# Nanobody substitutions against coenzyme PQQ synthesis protein D

The target is bacterial coenzyme PQQ synthesis protein D: MPIRKQGIFVQDIGRETLLYSARERVFHVLNATAKFIWELCDGEHSIEDIEQAVRDNFSMTREYDIAGDVQRTLKFFISKGLLEN

The starting nanobody, numbered sequentially rather than by an antibody scheme: QVQLVESGGGLVQPGRSLRLSCAASGYDIGDKYLAWYRQAPGKQRELVASIISEDFTNYADSVKGRFTISRDNGKNTVYLQMNSLKPEDTAVYYCNVKVSRYWGQGTQVTVSS

Predicted complex (target, then binder):
Amino acid sequence: MPIRKQGIFVQDIGRETLLYSARERVFHVLNATAKFIWELCDGEHSIEDIEQAVRDNFSMTREYDIAGDVQRTLKFFISKGLLEN
Amino acid sequence: QVQLVESGGGLVQPGRSLRLSCAASGYDIGDKYLAWYRQAPGKQRELVASIISEDFTNYADSVKGRFTISRDNGKNTVYLQMNSLKPEDTAVYYCNVKVSRYWGQGTQVTVSS
């Protein structure tokens, strides 16, 4: 179950969201879907739960592979060291 | 041990308003995922509204501009304000806390002339 690391802060700027890693001193830009996924990385939701929530909340994007988008987003978080092991 | 109790449903005329409440016990709703779903007879349950933080809400297209989800963390309660109700809003409304995990028993909303 994905869990956000401590010390990662969220700030909304316009229609985008910045994640700030205080330890690494870097910013990452998230769109609305990625922010939604980030908020569900709380250790209480499986990947399948996150996929279901994205499907329910963003169902109008039927041309997109929702499961693939969630997995790519989680891989991005992992590759940037934003999630606990 | 988690219990969700929905209330505020009823029979109303088209164009009227209702406010649904979902009181949670055994679980602190905090900044967590909270949602309202509805199920009309013979249909699958569908998302109506969700909230993750005060600033991040989502709505089904059919209810945008008419319904508002909110929460009161002091009362551990999530709300759905339903304005300009239409007959197609007739359904049992369910509160969901923690994606797909905790559900209330539902409250009936019937919009009829």

All structures and effects on binding here are computed predictions, presumably reasonable but not measured.

## 1. K98Y

The predicted affinity with K98Y trails that of the starting design, our initial reference. In the binder's CDR3, Lys98 lies against target Glu44 and His45. Tyrosine keeps these contacts and hydrogen-bonds to Glu44, while binder Val99 reaches target Gln52 and binder Arg101 pairs with target Asp49. These added contacts leave the loss unexplained.

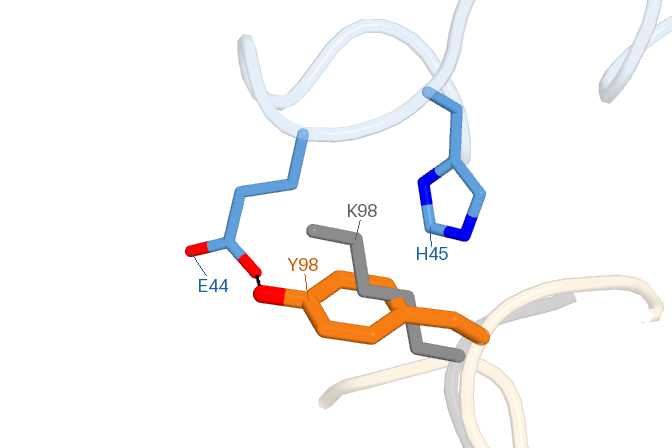
K98Y beside target Glu44 and His45, with the old side chain gray, the new one orange and target residues blue. The close-ups each come from a single predicted structure, whose polar contacts are dashed; some don't hold up in repeat predictions, and the text doesn't count them.

## 2. N58G

With N58G in place, the binder is expected to bind less well than the reference. Its CDR2 residue Asn58 rests against target Asn57, whereas glycine makes no lasting contact. The cost may come from the lost packing or from a looser backbone.

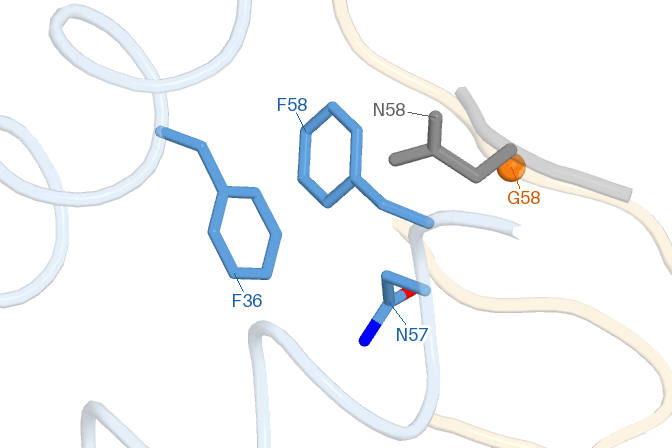
N58G near target Phe36, Asn57 and Phe58.

## 3. Y33R

The Y33R variant shows far weaker predicted binding than the reference. Tyr33, in the binder's CDR1, lies against target Phe36 and Leu40 and hydrogen-bonds to target Asn57. With arginine, the binder cannot be placed reliably on the target. A flexible, charged side chain is probably a poor replacement for a ring on this hydrophobic patch.

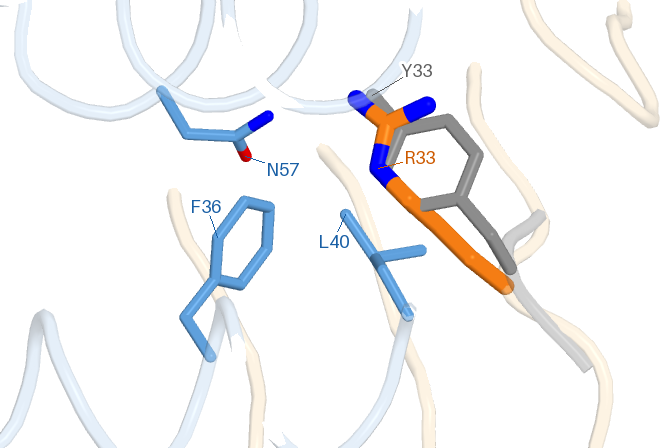
Y33R laid onto the reference pose, with target Phe36, Leu40 and Asn57.

## 4. K98G

For variant K98G, the computed result is essentially no change in affinity, and the reference stays. Glycine only grazes target His45 and Asp49, giving up lysine's packing against Glu44 and His45. Binder Ser100 gains a hydrogen bond to Asp49, while binder Val99 loses contact with target Ala53. The lysine side chain appears dispensable, although these shifts could offset one another.

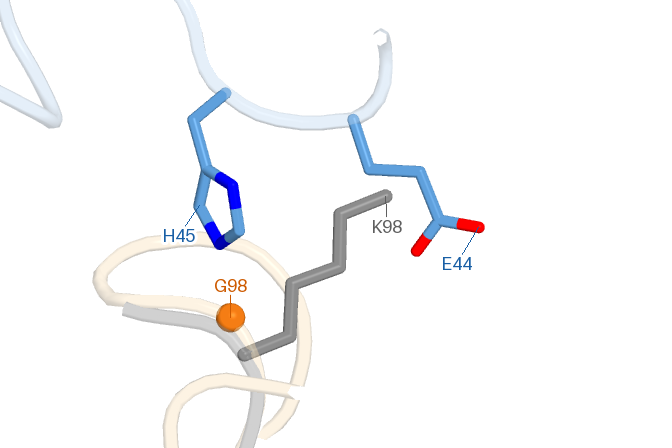
K98G beside target Glu44 and His45.

## 5. S100G

S100G leaves predicted binding about level with the reference and is not kept. Ser100 in the binder's CDR3 only brushes target Gln52, and glycine makes no persistent contact, so there seems to be little to lose.

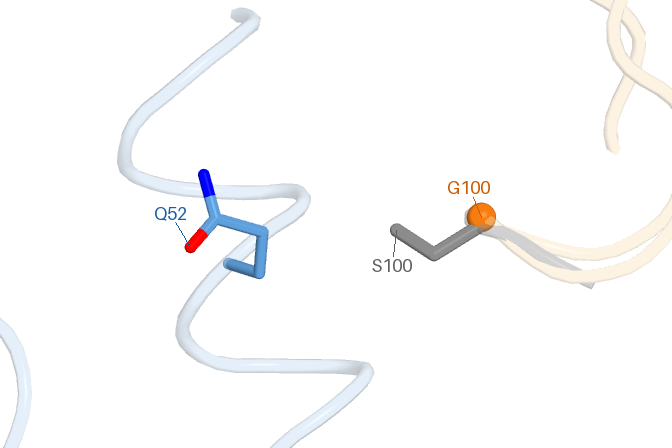
S100G near target Gln52.

## 6. S50T

The modelled affinity with S50T falls far below that of the reference. Ser50, in the binder's CDR2, hydrogen-bonds to target Asn57, and the threonine variant has no dependable bound arrangement. Threonine retains a hydroxyl, so I suspect its extra methyl group crowds the site or turns that hydroxyl away from its partner.

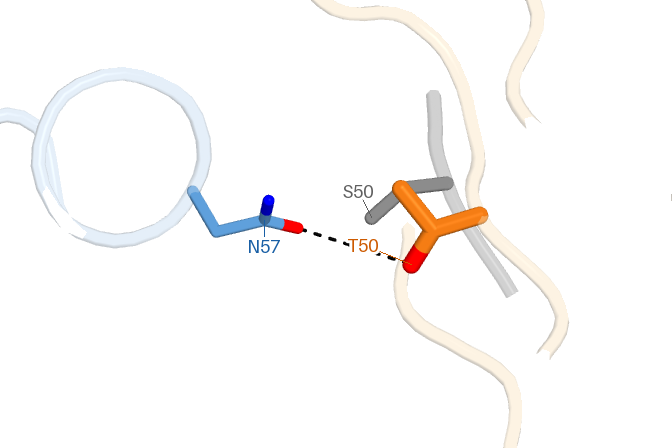
S50T beside target Asn57.

## 7. Y33Q and F56W

With Y33Q and F56W in place, the binder is predicted to bind much worse than the reference. Its Tyr33 and CDR2 residue Phe56 both originally touch target Phe36, and the variant yields no trustworthy complex. Glutamine offers hydrogen bonding without an aromatic face, and tryptophan needs more room than phenylalanine. Either could be responsible.

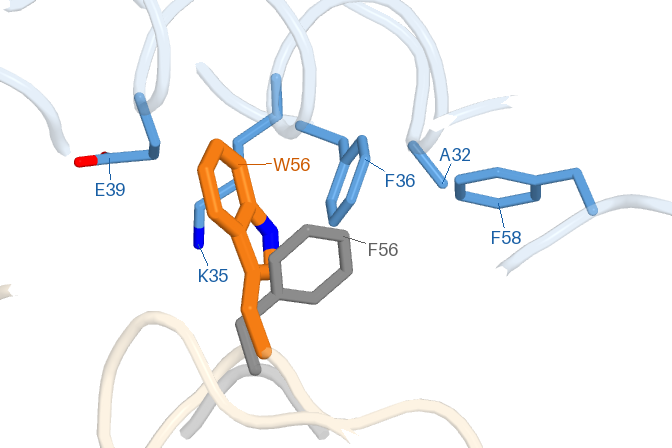
F56W laid onto the reference pose, with target Ala32, Lys35, Phe36, Glu39 and Phe58.

## 8. Y33G and I52L

The variant carrying Y33G and I52L shows sharply reduced predicted binding. In the reference, binder Ile52 of CDR2 sits against target Phe36, Glu39 and Leu40, sharing a hydrophobic patch with binder Tyr33. Glycine removes the ring, leucine moves the neighbouring branch point, and the binder's placement becomes uncertain. Leucine's own effect cannot be separated out.

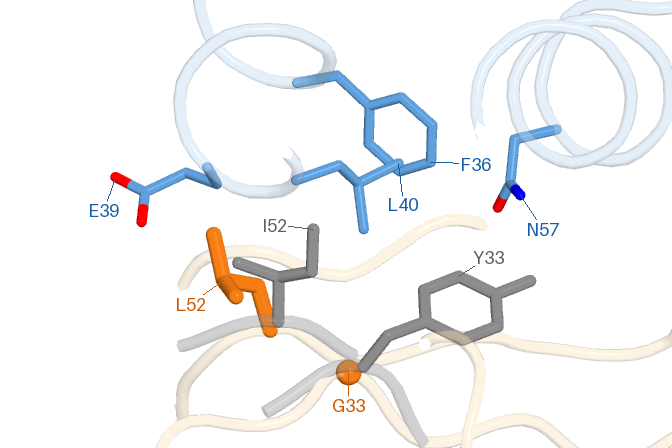
Y33G and I52L laid onto the reference pose, with target Phe36, Glu39, Leu40 and Asn57.

## 9. V99A

For variant V99A, the prediction is a loss in affinity against the reference. Val99 in the binder's CDR3 fits against target His45, Asp49 and Ala53, with a backbone hydrogen bond to His45. Alanine retains only the Asp49 contact, and binder Ile52 loses target Leu40. Binder Arg101 gains packing and a salt bridge with Asp49, apparently too little compensation. Valine's bulk may help seat the loop.

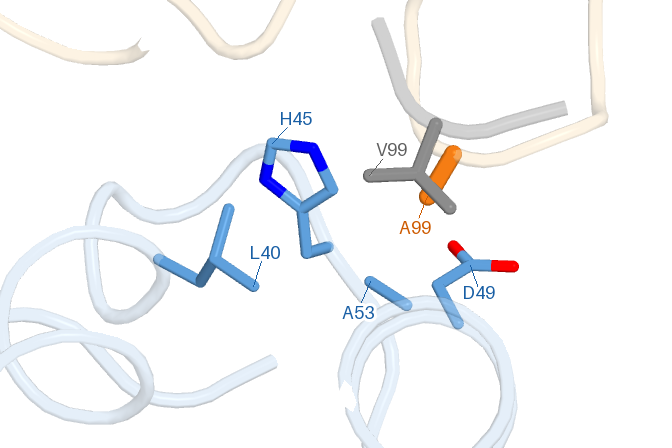
V99A among target Leu40, His45, Asp49 and Ala53.

## 10. Y33F and N58G

Y33F with N58G leaves predicted binding greatly weakened relative to the reference. No reliable complex emerges. Phenylalanine keeps the ring but lacks the hydroxyl that bonds to target Asn57, and glycine removes packing against that same residue. N58G alone is less damaging, which suggests that the tyrosine hydroxyl matters.

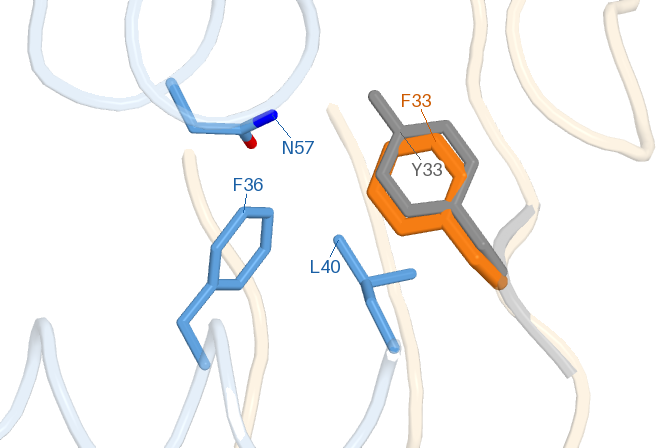
Y33F laid onto the reference pose, with target Phe36, Leu40 and Asn57.

## 11. Y33R and I52E

The affinity computed for Y33R with I52E lies far behind that of the reference. Both substitutions put charges where the binder had packed against target Phe36 and Leu40, and the new glutamate would also approach target Glu39. The bound arrangement is unresolved, but Y33R does that alone, so we learn little about I52E.

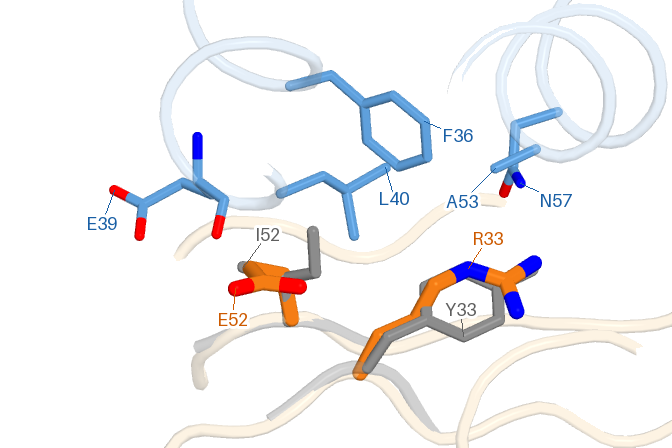
Y33R and I52E laid onto the reference pose, with target Phe36, Glu39, Leu40, Ala53 and Asn57.

## 12. N58D

With N58D in place, the binder is expected to bind far worse than the reference. Aspartate has nearly the shape of the asparagine that touches target Asn57, yet the variant finds no convincing placement. Since glycine here costs less, the charge is a likely culprit, perhaps because a carboxylate is hard to bury against this acidic target surface.

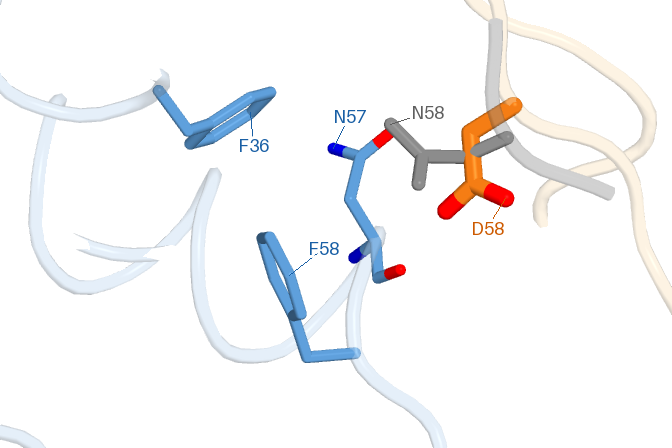
N58D near target Phe36, Asn57 and Phe58.

## 13. S100Y

The S100Y variant shows improved predicted binding and becomes the reference. Where serine scarcely reaches target Gln52, tyrosine lies against target Gln52 and Asp56 and hydrogen-bonds to the latter. The ring seems to span a gap and deliver its hydroxyl to the target helix, which would also explain why serine and glycine, both short, behave alike.

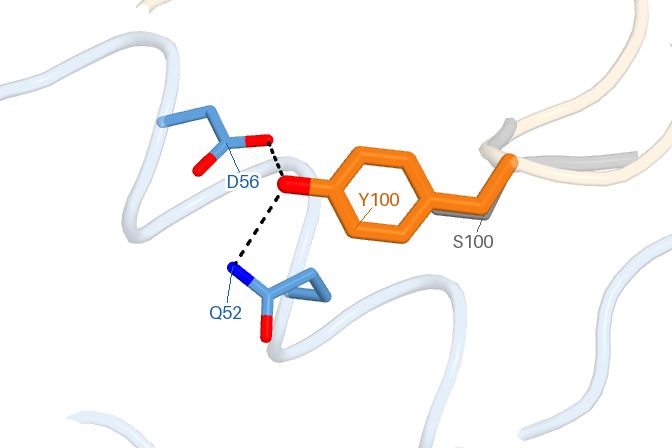
S100Y beside target Gln52 and Asp56.

## 14. K32R and K98E

For the variant adding K32R and K98E, the computed result is a large loss in affinity against the new reference. Binder Lys32 in CDR1 forms a salt bridge with target Glu44, which binder Lys98 also touches. Neither replacement holds a stable contact. Binder Tyr27 also loses its hydrogen bond to Glu44, and binder Tyr100 its packing against target Asp56. Repulsion between the new glutamate and Glu44 is plausible, but arginine's different geometry may contribute.

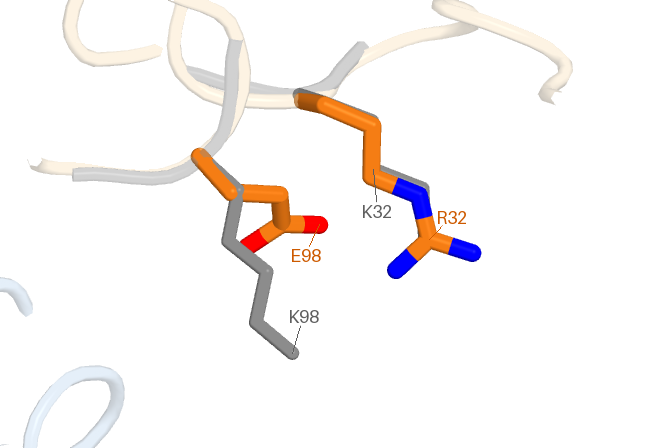
K32R and K98E, with the old binder laid onto the new pose and no target residue close enough to draw.

## 15. D31G and K98L

The predicted affinity conferred by D31G and K98L exceeds that of the reference, and both are carried forward with S100Y. Leucine preserves the packing against target Glu44 and His45, and binder Arg101 gains a hydrogen bond to the Glu44 backbone. Binder position 31, in CDR1, makes no sustained contact before or after. Removing its negative charge could help against an acidic surface, or leucine could fit more snugly, but neither substitution is tested alone.

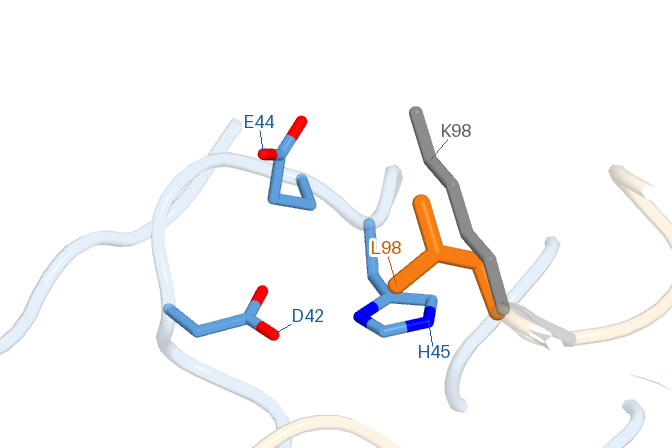
K98L beside target Asp42, Glu44 and His45.

## 16. S53G

With S53G in place, the binder is predicted to bind better, and this variant becomes the reference. Binder position 53 only skims target Glu39, whether serine or glycine, but nearby binder Phe56 now also reaches target Ala32. The benefit looks indirect, with glycine perhaps letting CDR2 settle closer to the target helix.

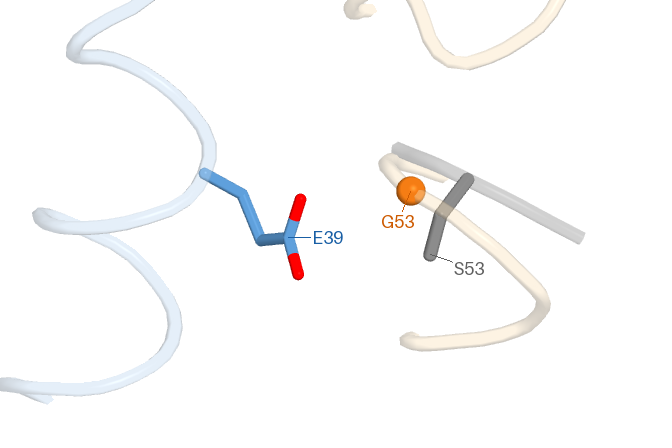
S53G near target Glu39.

## 17. F56L and R101P

The variant with F56L and R101P shows much poorer predicted binding. In the reference, binder Phe56 nestles among target Ala32, Lys35, Phe36 and Phe58, while binder Arg101 bonds to the backbone of target Glu44. The variant cannot be positioned with any certainty. Leucine may underfill the ring's site, while proline cannot donate a hydrogen bond and may distort CDR3. Their shares of the loss are unknown.

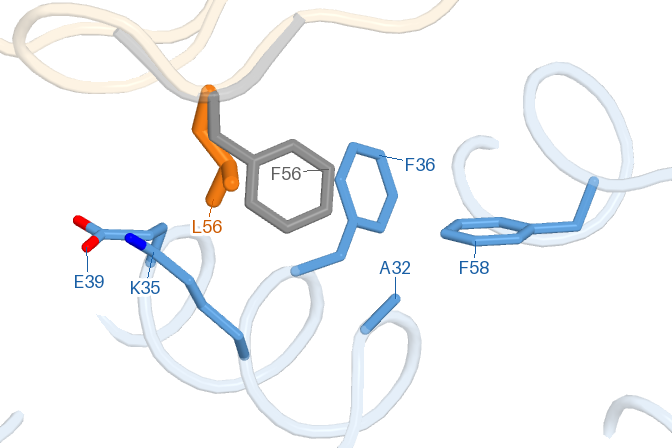
F56L laid onto the reference pose, with target Ala32, Lys35, Phe36, Glu39 and Phe58.

## 18. Y33F and R101F

Y33F with R101F leaves modelled binding far weaker than that of the reference, with no well-defined complex. The substitutions remove the hydroxyl that bonds to target Asn57 and the arginine that bonds to the backbone of target Glu44. This again fits a role for the hydroxyl of binder Tyr33, although R101F could also account for the loss.

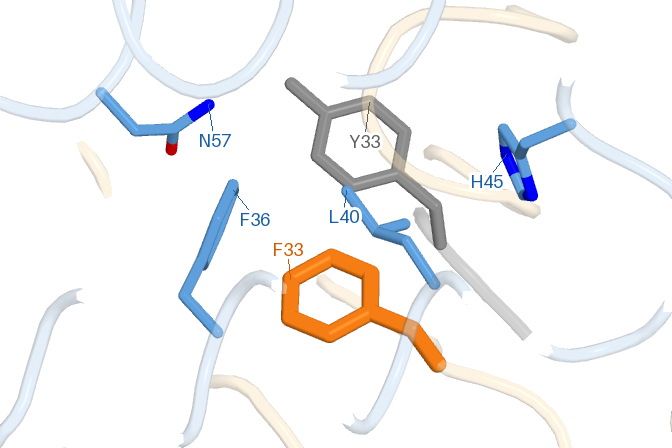
Y33F among target Phe36, Leu40, His45 and Asn57.

## The resulting design

The best design is variant 16, which carries D31G, S53G, K98L and S100Y. It is predicted to bind far better than the starting nanobody, and its interface is modelled with confidence.

Its sequence is: QVQLVESGGGLVQPGRSLRLSCAASGYDIGGKYLAWYRQAPGKQRELVASIIGEDFTNYADSVKGRFTISRDNGKNTVYLQMNSLKPEDTAVYYCNVLVYRYWGQGTQVTVSS

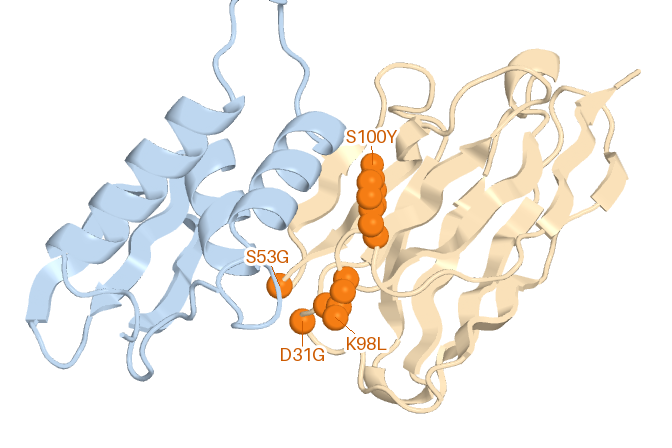
The whole final complex, with the target pale blue, the binder pale orange and side chains that differ from the start as orange spheres.

## What this target wants from a binder

The predictions favor hydrophobic cover for target Phe36 and Leu40, a patch shared by binder Tyr33, Ile52 and Phe56. Beside it, they favor closely fitted, neutral polar groups around target Asn57: the hydroxyls of binder Tyr33 and Ser50, and the amide of Asn58. The binder's framework also takes part, with Tyr37 hydrogen-bonding to target Asp56 and Leu47 lying against target Asp56 and Asn57, though neither is varied.

Target Glu44 is met by binder Tyr27 and the positive charge of Lys32, and its backbone by binder Arg101. In CDR3, the predictions favor valine over alanine at 99, and at 100 a tyrosine, long enough to hydrogen-bond to target Gln52 and Asp56 in the final model. They also favor glycine at binder position 53, and leucine at 98 together with glycine at 31. Binder Asp55 sits close to the like charge of target Asp12, a possible liability that remains untested.

The single substitutions to avoid, by these predictions, are chiefly Y33R, S50T and N58D, followed by N58G, V99A and K98Y. Every variant that replaces binder Tyr33 or Arg101 fares much worse, as does K32R with K98E, although most of that evidence comes from pairs. The predicted gains come from keeping the central contacts intact while adjusting positions that initially seem to contribute little.